# Varying an antibody Fv against NusA

Our target was the probable transcription termination protein NusA from Halococcus morrhuae.

Target sequence: MRVTLSDTALRHIALFEDVTGASAVDCLVDDDRVCFLVATGEMSDAIGPDGTTVEQVEERLDKRVSLVENADTAELFVANALAPAVVHNVTISENASTVAYAEVDRADTGVAIGRDGETIETARRLAERQFDIDDIELA

Starting Fv, numbered sequentially along each chain: VH: EVQLVQSGAEVKKPGSSVKVSCKASGGTFSRYAIGWVRQAPGQGLEWMGGIIPILGYADYAQKFQGRVTITADESTTTAYMELSGLTSDDTAVYYCARDYYGSGFDYWGQGTTVTVSS VL: EIVLTQSPDFQSVTPKEKVTITCRASQRIGSYLHWYQQKPDQPPKLLIKYASQSISGVPSRFSGSGSGTDFTLTINGLEAEDAGTYYCHQSYSLPWTFGPGTKVDIK

Here is the predicted structure of the unmutated complex.
């Protein structure tokens, strides 16, 4: 296990895996929402036809659910975490701190930030946990 | 087929301790929690605590904190519950049961009757 | 800690009739609610997990519903072998807790 999971996160992962048949690598739990880091190649199982499977997860958790697909490289990971925003390129800078610079399609900047900044903040939390990335900047 | 087999009935004096074993077979041991649930005569079910063997730490209901110790031995696929400072209120049937991250106790041991009497 | 209450405490039912047992949680617990059947001198047996999800080997006459705070176990067409005590159990937060039980007898 590469990251420490809370007892609550482990319980949510078990429910997620039971409902969807997909695997979760990580889980961020907030008061009103949960984000699952889904194993590579398993997003369609997690979402289900017309989103019905992830909607079942939301109903059972009584929380909003978001999904991010895992990746083996930091650059792809950051791009996945900002989906569905179109990301043209990600550059990792390792100076005093490690910062990912994501070149997002100009039309998609709002999508990459998300409602109340939820998407970009979720991406930052996952990137820190999985790749020790200190921040994500949109270019 | 998953089975949980518990140690035999015990009669104990007040102030002593009891250690109940729960041997698991027929499935994966290290990833499943073993929980301990007791039932006093004519009463309902009471969760005492549990352990996930691969993680090596246990959670306890606050009522039992300081009196109960739950452990697991992966090499023998056996979990243990030790309850100290016994009183007549601890007379009950003690069950071990298997759980996967809160999905419900899908397999139960046969129960171990512990009688505390002077 | 989360308190579960059950209703009724006791129910005597004619075979083939429908049995309804309710469980109420003192706070919202999503669908982290499970149902068990216990017969005299036996360990409990899991009937329904996550409020409504069926368990392999459990007769289809058993079903569950609800989410949040109010949950129902239904036995649609009671059989003699269904006599026993039924418990709800929450796994939303520690400490895990059980309802007080509902005893079902055959008339």
């Amino acid at each position: 296990m590469r990251v420490t999971l809370s007892d609550t996160a482990l319980r949510h992962i078990a429910l997620f895996e039971d409902v969807t048949g997909a695997s979760a690598v990580d889980c961020l739990v907030d008061d009103d929402r949960v984000c699952f880091l889904v194993a590579t190649g398993e997003m369609s199982d997690a979402i289900g036809p017309d989103g019905t499977t992830v909607e079942q997860v939301e109903e059972r958790l009584d929380k909003r659910v978001s999904l991010v697909e895992n990746a083996d490289t930091a650059e792809l990971f950051v791009a996945n975490a900002l989906a569905p925003a179109v990301v043209h390129n990600v550059t990792i800078s390792e100076n005093a701190s490690t910062v990912a610079y994501a070149e997002v399609d100009r039309a998609d900047t709002g999508v990459a930030i998300g409602r109340d900044g939820e998407t970009i903040e979720t991406a930052r939390r996952l990137a820190e946990r999985q790749f020790d990335i200190d921040d994500i900047e949109l270019a | 087929e998953v089975q949980l087999v518990q140690s035999g009935a015990e009669v104990k004096k007040p102030g002593s301790s009891v250690k109940v074993s729960c041997k698991a077979s027929g499935g994966t041991f290290s990833r499943y929690a073993i929980g301990w649930v007791r039932q006093a005569p004519g009463q309902g079910l009471e969760w005492m605590g549990g352990i996930i063997p691969i993680l090596g730490y246990a959670d306890y209901a606050q009522k039992f904190q300081g009196r109960v110790t739950i452990t697991a031995d992966e090499s023998t696929t056996t979990a243990y519950m030790e309850l100290s400072g016994l009183t007549s209120d601890d007379t009950a049937v003690y069950y071990c049961a298997r759980d996967y991250y809160g999905s419900g106790f899908d397999y139960w041991g046969q129960g171990t009757t512990v009688t505390v009497s002077s | 800690e989360i308190v579960l209450t059950q209703s009724p405490d006791f129910q005597s039912v004619t075979p083939k009739e429908k049995v309804t047992i309710t469980c109420r949680a003192s706070q919202r617990i999503g669908s982290y609610l499970h149902w068990y059947q216990q017969k005299p001198d036996q360990p409990p047996k899991l009937l329904i997990k996550y409020a409504s999800q069926s368990i392999s080997g459990v007769p289809s006459r058993f079903s569950g519903s609800g989410s949040g705070t109010d949950f129902t176990l239904t036995i649609n067409g009671l059989e003699a072998e269904d006599a026993g005590t039924y418990y709800c159990h929450q796994s939303y937060s520690l400490p895990w807790t059980f309802g007080p039980g509902t005893k079902v007898d055959i008339k």

Every structure and outcome here came from computational prediction, and none was checked by experiment.

## 1. VH Tyr57Arg and VL Leu94His

We began with VH Tyr57Arg in CDR-H2 and VL Leu94His in CDR-L3, which left predicted affinity as poor as before. Both side chains became more polar, but neither Fv could be placed reliably on the target. The variant nevertheless became the incumbent, the design on which further substitutions were made.

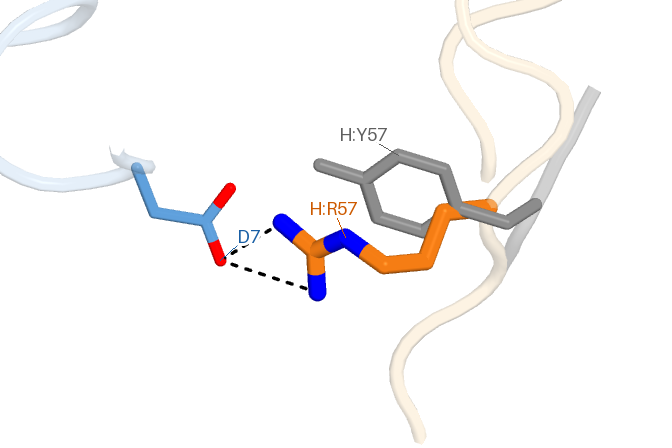
VH Tyr57Arg is shown with target Asp7, the old side chain in gray, the new in orange and the target in blue. Each close-up shows one of several predicted models, with close polar atoms joined by dashes; the discussion ignores those that don't recur across predictions.

## 2. VL Tyr50Trp and His94Leu

Next came VL Tyr50Trp in CDR-L2 with the reversion VL His94Leu, and the prediction stayed equally poor. A larger ring and a restored leucine produced no dependable binding geometry, so the incumbent stood.

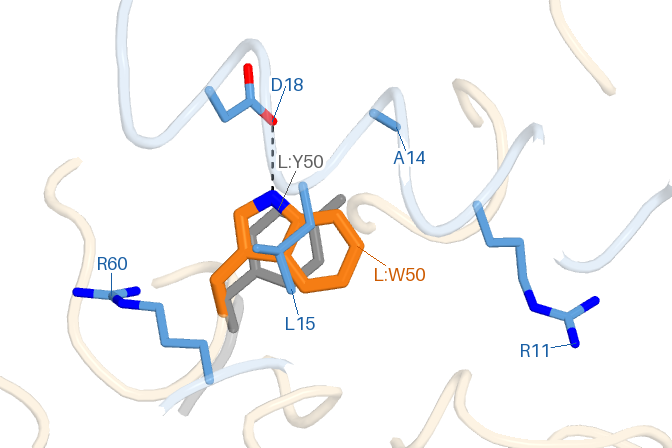
VL Tyr50Trp appears with target Arg11, Ala14, Leu15, Asp18 and Arg60.

## 3. VL Ser93Glu and His94Leu

Pairing VL Ser93Glu with VL His94Leu did not move predicted affinity. CDR-L3 gained a negative charge, but the complex remained too uncertain to assign it a partner. Neither substitution was kept.

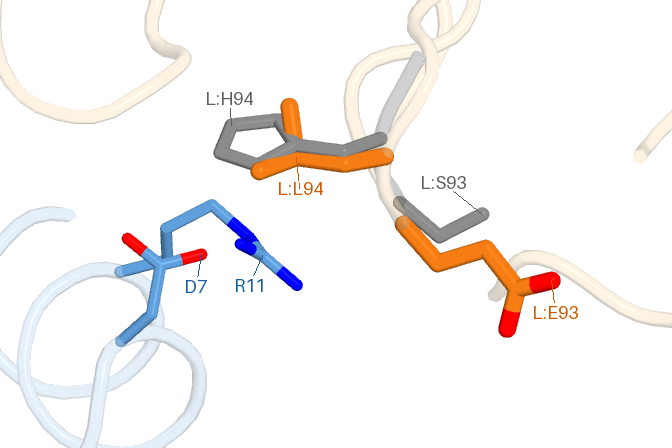
VL His94Leu and Ser93Glu are drawn with target Asp7 and Arg11.

## 4. VL Gln53Lys

VL Gln53Lys came out level with the incumbent in the prediction and was dropped. Replacing an amide with a positive charge in CDR-L2 left the Fv's placement unresolved.

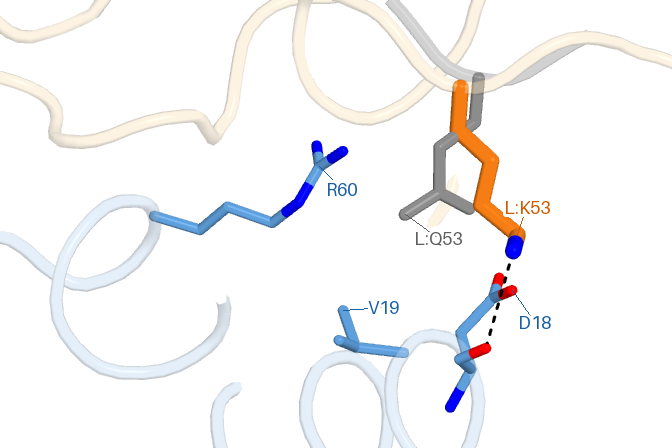
VL Gln53Lys is shown with target Asp18, Val19 and Arg60.

## 5. VH Asp59Arg

With VH Asp59Arg, predicted binding remained just as poor. This charge reversal in CDR-H2 did not by itself yield a credible interface, and the incumbent stayed.

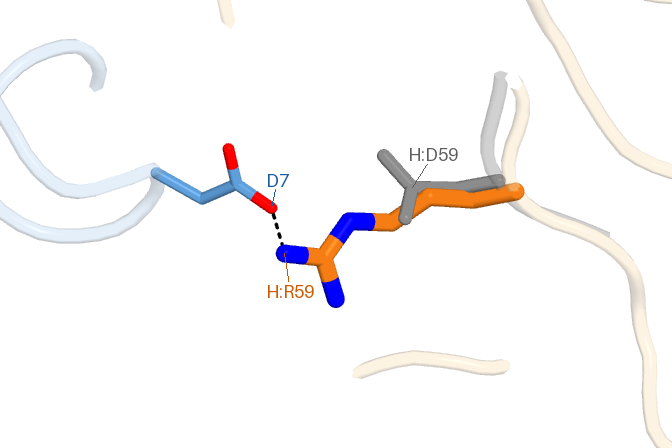
VH Asp59Arg appears with target Asp7.

## 6. VL Arg28His

VL Arg28His made no difference to the prediction and was set aside. CDR-L1 traded a long cation for a mostly neutral ring, with no trustworthy contacts to interpret before or after.

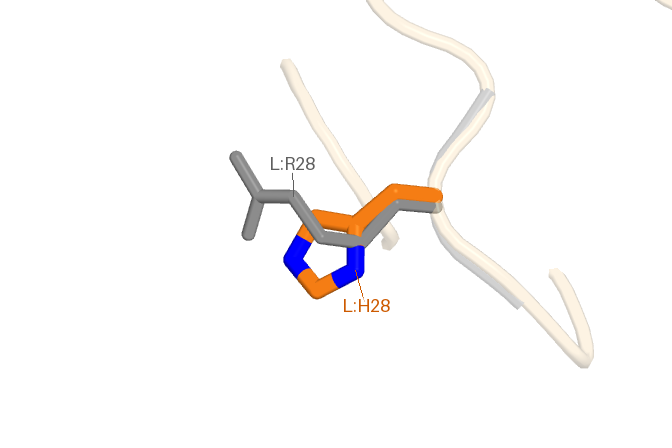
VL Arg28His is shown with the old binder laid onto the new pose and no target residue near enough to draw.

## 7. VH Gly50Tyr and Asp59Arg, VL Ser93Asp

This variant combined VH Gly50Tyr, VH Asp59Arg and VL Ser93Asp, and predicted affinity increased greatly. It became the incumbent, and we now had a well-defined complex to read.

In CDR-H2, VH Arg59 lay against target Asp7 and formed a salt bridge with it, while VH Tyr50 grazed target Asp7 and Arg11. In CDR-L3, VL Asp93 just reached that same arginine. These two target residues sat about one helical turn apart, so offering each an opposite charge plausibly helped, as might filling the space left by glycine. VH Asp59Arg had done nothing alone, which implied a need for at least one companion, but we could not say which.

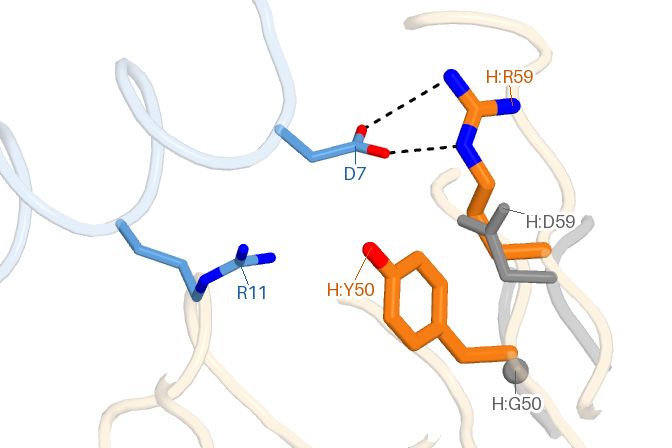
VH Asp59Arg and Gly50Tyr are drawn with target Asp7 and Arg11.

## 8. VH Tyr50Gly and Arg59Asp, VL His94Leu

The reversions VH Tyr50Gly, VH Arg59Asp and VL His94Leu came out far behind in the prediction and were rejected. The Fv lost its defined placement, including the salt bridge from VH Arg59 and the light touch of VH Tyr50. VL His94 had rested against target Asp7 and hydrogen-bonded to target Arg11, a bond that leucine's side chain could not make. The group evidently mattered, though the loss could not be pinned on one member.

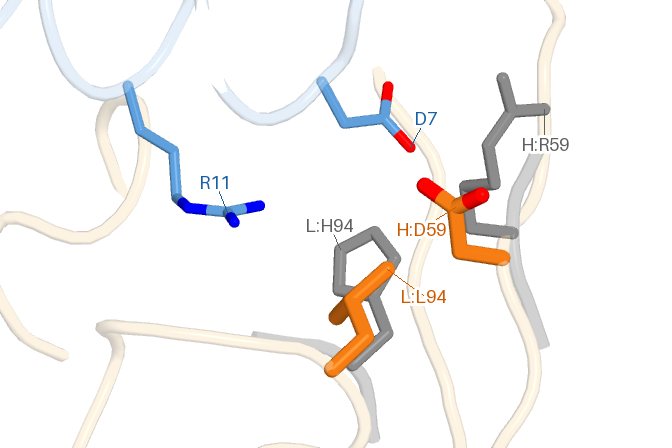
VL His94Leu and VH Arg59Asp appear with target Asp7 and Arg11.

## 9. VL Trp96Tyr

VL Trp96Tyr in CDR-L3 left predicted affinity about the same and was not adopted. Tryptophan had only brushed target Arg11, whereas tyrosine settled against it. VL Asp93 gained a salt bridge to that arginine, VH Tyr100 a hydrogen bond to target Glu17, and VH Leu55 contact with target Met1. Meanwhile, VL Tyr32 lost its hydrogen bond to the backbone of target His12. The richer-looking interface thus brought no net benefit.

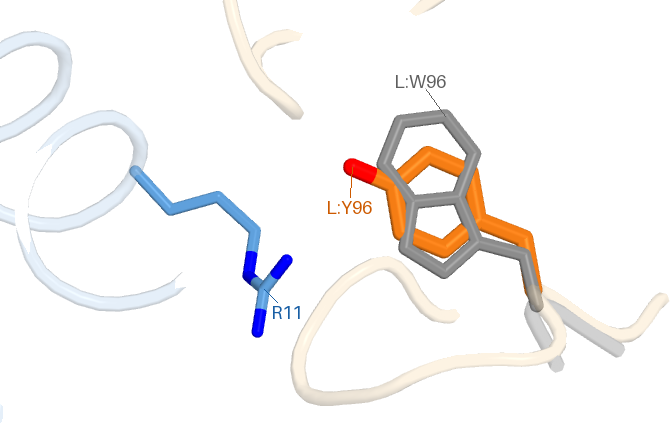
VL Trp96Tyr is shown with target Arg11.

## 10. VL Asp93Glu and His94Thr

With VL Asp93Glu and VL His94Thr, predicted affinity decreased slightly, so the incumbent held. The longer acid still only skimmed target Arg11, and threonine gave up histidine's hydrogen bond to that residue and its packing against target Asp7. Hydrogen bonds from VL Tyr32 to the target His12 backbone and from the VL Tyr92 backbone to target Arg11 also disappeared. A new bond from VH Tyr50 to target Asp7, and contact between VH Leu55 and target Met1, may have cushioned the change.

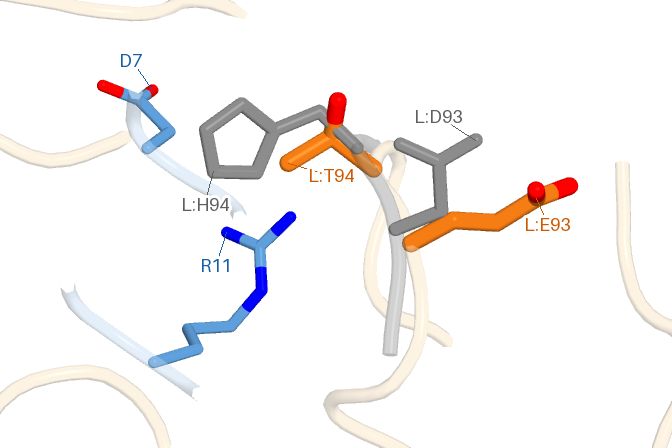
VL His94Thr and Asp93Glu are drawn with target Asp7 and Arg11.

## 11. VH Ala33Asn, VL Ser52Asp and Trp96Tyr

The combination of VH Ala33Asn, VL Ser52Asp and VL Trp96Tyr came out ahead in the prediction and became the incumbent. In CDR-L2, serine's hydrogen bond to target Arg60 gave way to a salt bridge from aspartate. VL Tyr96 again leaned on target Arg11, which paired with VL Asp93, while VH position 33 in CDR-H1 made no lasting contact either way. VH Tyr50 gained a hydrogen bond to target Asp7, although VH Tyr101 lost its packing with target Ala14 and VL Tyr32 its bond to the target His12 backbone.

Since VL Trp96Tyr alone had been neutral, the charge pair at target Arg60 was the likeliest explanation, but no variant isolated it.

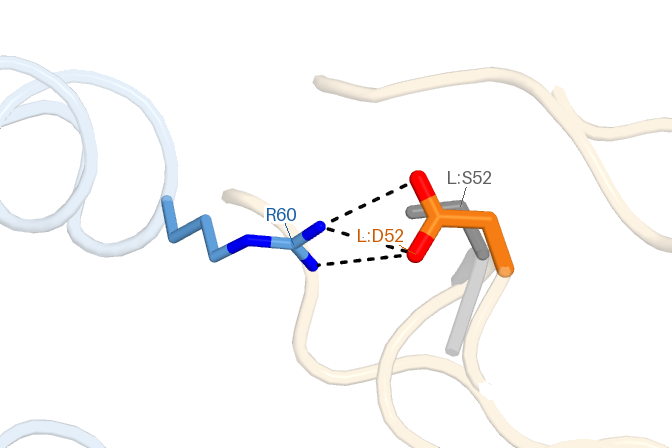
VL Ser52Asp appears with target Arg60.

## 12. VH Arg59Tyr, VL His89Gln and His94Thr

VH Arg59Tyr, VL His89Gln and VL His94Thr together roughly tied with the incumbent in the prediction and were not retained. Tyrosine kept the packing against target Asp7 without the salt bridge, threonine made only glancing contacts, and VL position 89 had no stable target partner before or after. VH Arg57 also lost its bonds to target Asp7 and the target Leu5 backbone.

Perhaps in compensation, VH Ile52 met target Asp7, VH Leu55 met target Leu10, and VH Tyr50 switched its hydrogen bond from target Asp7 to Arg11.

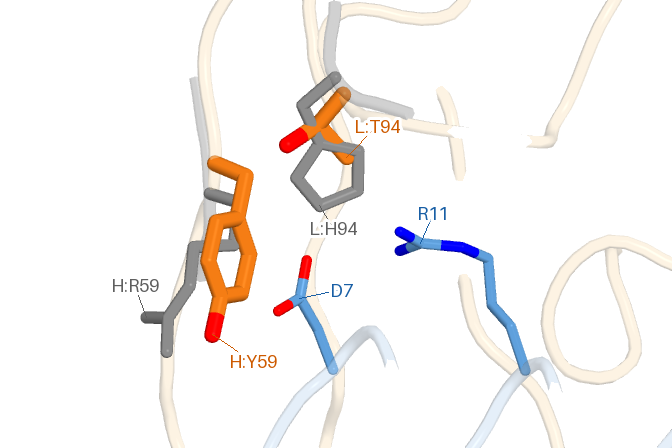
VL His94Thr and VH Arg59Tyr are shown with target Asp7 and Arg11.

## 13. VH Asn33Gln, VL His89Gln and His94Thr

After VH Asn33Gln, VL His89Gln and VL His94Thr, predicted affinity was essentially unchanged, and the incumbent remained. The first two positions never engaged the target steadily. Threonine again gave up histidine's packing against target Asp7 and hydrogen bond to target Arg11, suggesting that these were dispensable in this background.

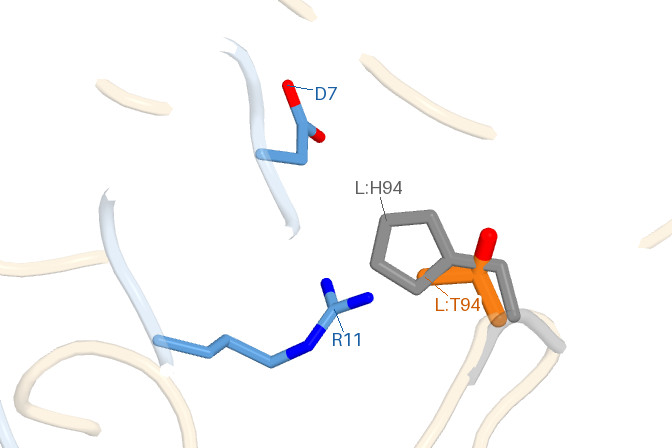
VL His94Thr is drawn with target Asp7 and Arg11.

## 14. VL Tyr32Met

The single substitution VL Tyr32Met in CDR-L1 decreased predicted affinity sharply and was discarded. Tyrosine had nestled among target Arg11, His12, Leu15 and Leu61, hydrogen-bonding to the histidine and to the arginine's backbone. Methionine kept only the contact with target Leu15.

Elsewhere, VH Arg57 lost its salt bridge to target Asp7, VL Tyr50 its packing with target Asp18, and VL Ser91 its backbone bond to target Arg11. New packing by VH Tyr50 and Tyr101 did not make up the difference. A flexible thioether probably could not replace a broad ring bearing a hydroxyl.

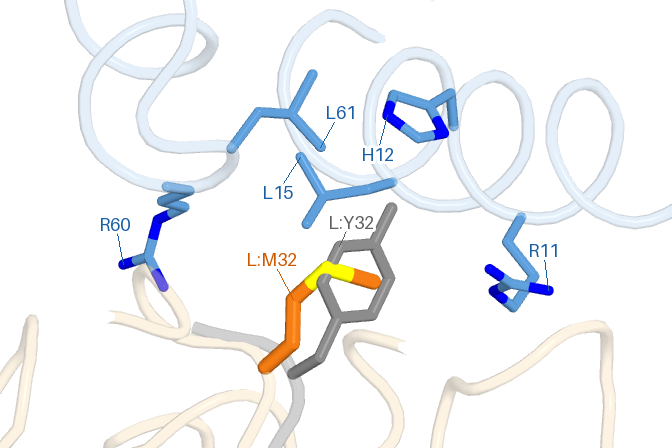
VL Tyr32Met appears with target Arg11, His12, Leu15, Arg60 and Leu61.

## 15. VH Asn33Ala and Arg59Asp, VL His94Thr

A variant carrying VH Asn33Ala, VH Arg59Asp and VL His94Thr came out about even in the prediction and was not kept. VH position 33 still lacked a steady contact, and threonine only brushed target Arg11. At VH position 59, the salt bridge gave way to a negative charge beside target Asp7. We would have expected a penalty, and the contacts did not explain its absence.

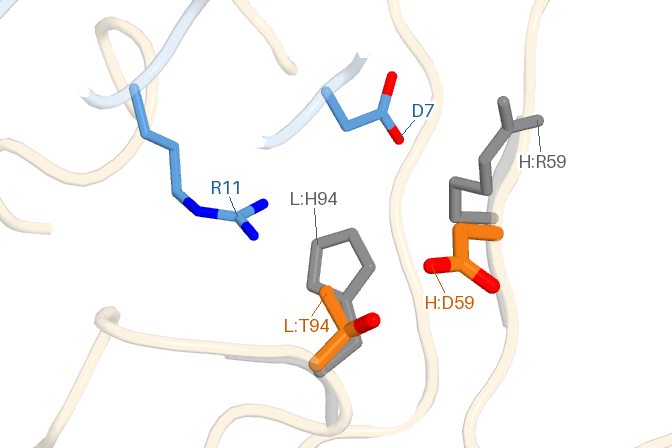
VL His94Thr and VH Arg59Asp are shown with target Asp7 and Arg11.

## What the predictions favored

Variant 11 was the best overall, far ahead of the start in predicted affinity and with a confidently modelled interface. It carried VH Ala33Asn, Gly50Tyr, Tyr57Arg and Asp59Arg, with VL Ser52Asp, Ser93Asp, Leu94His and Trp96Tyr.

Final Fv: VH: EVQLVQSGAEVKKPGSSVKVSCKASGGTFSRYNIGWVRQAPGQGLEWMGYIIPILGRARYAQKFQGRVTITADESTTTAYMELSGLTSDDTAVYYCARDYYGSGFDYWGQGTTVTVSS VL: EIVLTQSPDFQSVTPKEKVTITCRASQRIGSYLHWYQQKPDQPPKLLIKYADQSISGVPSRFSGSGSGTDFTLTINGLEAEDAGTYYCHQSYDHPYTFGPGTKVDIK

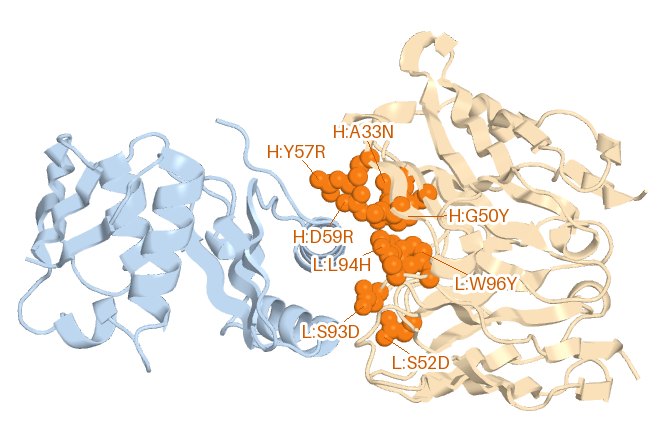
The whole final complex is shown with the target in pale blue, the binder in pale orange and side chains that differ from the start as orange spheres.

Most clearly, the predictions favored tyrosine at VL position 32, where it combined packing with hydrogen bonds. Other tyrosines covered the same target helix: VH Tyr101 at target Leu10, VH Tyr100 at target Ala14, and VL Tyr50 at target Leu15 and Asp18.

Around these rings, the favored design matched the target's charges. VL Asp52 and Asp93 faced target Arg60 and Arg11, while VL Arg28 and framework Lys49 faced target Asp62 and Asp18, respectively. VH Tyr50, Arg57 and Arg59 gathered around target Asp7. The individual worth of these pairings was less certain, and in the best design, combined substitutions involving VH positions 33 and 59 and VL positions 89 and 94 were tolerated.

The predictions argued most strongly against replacing VL Tyr32 with methionine, and against stripping out VH Tyr50, VH Arg59 and VL His94 together.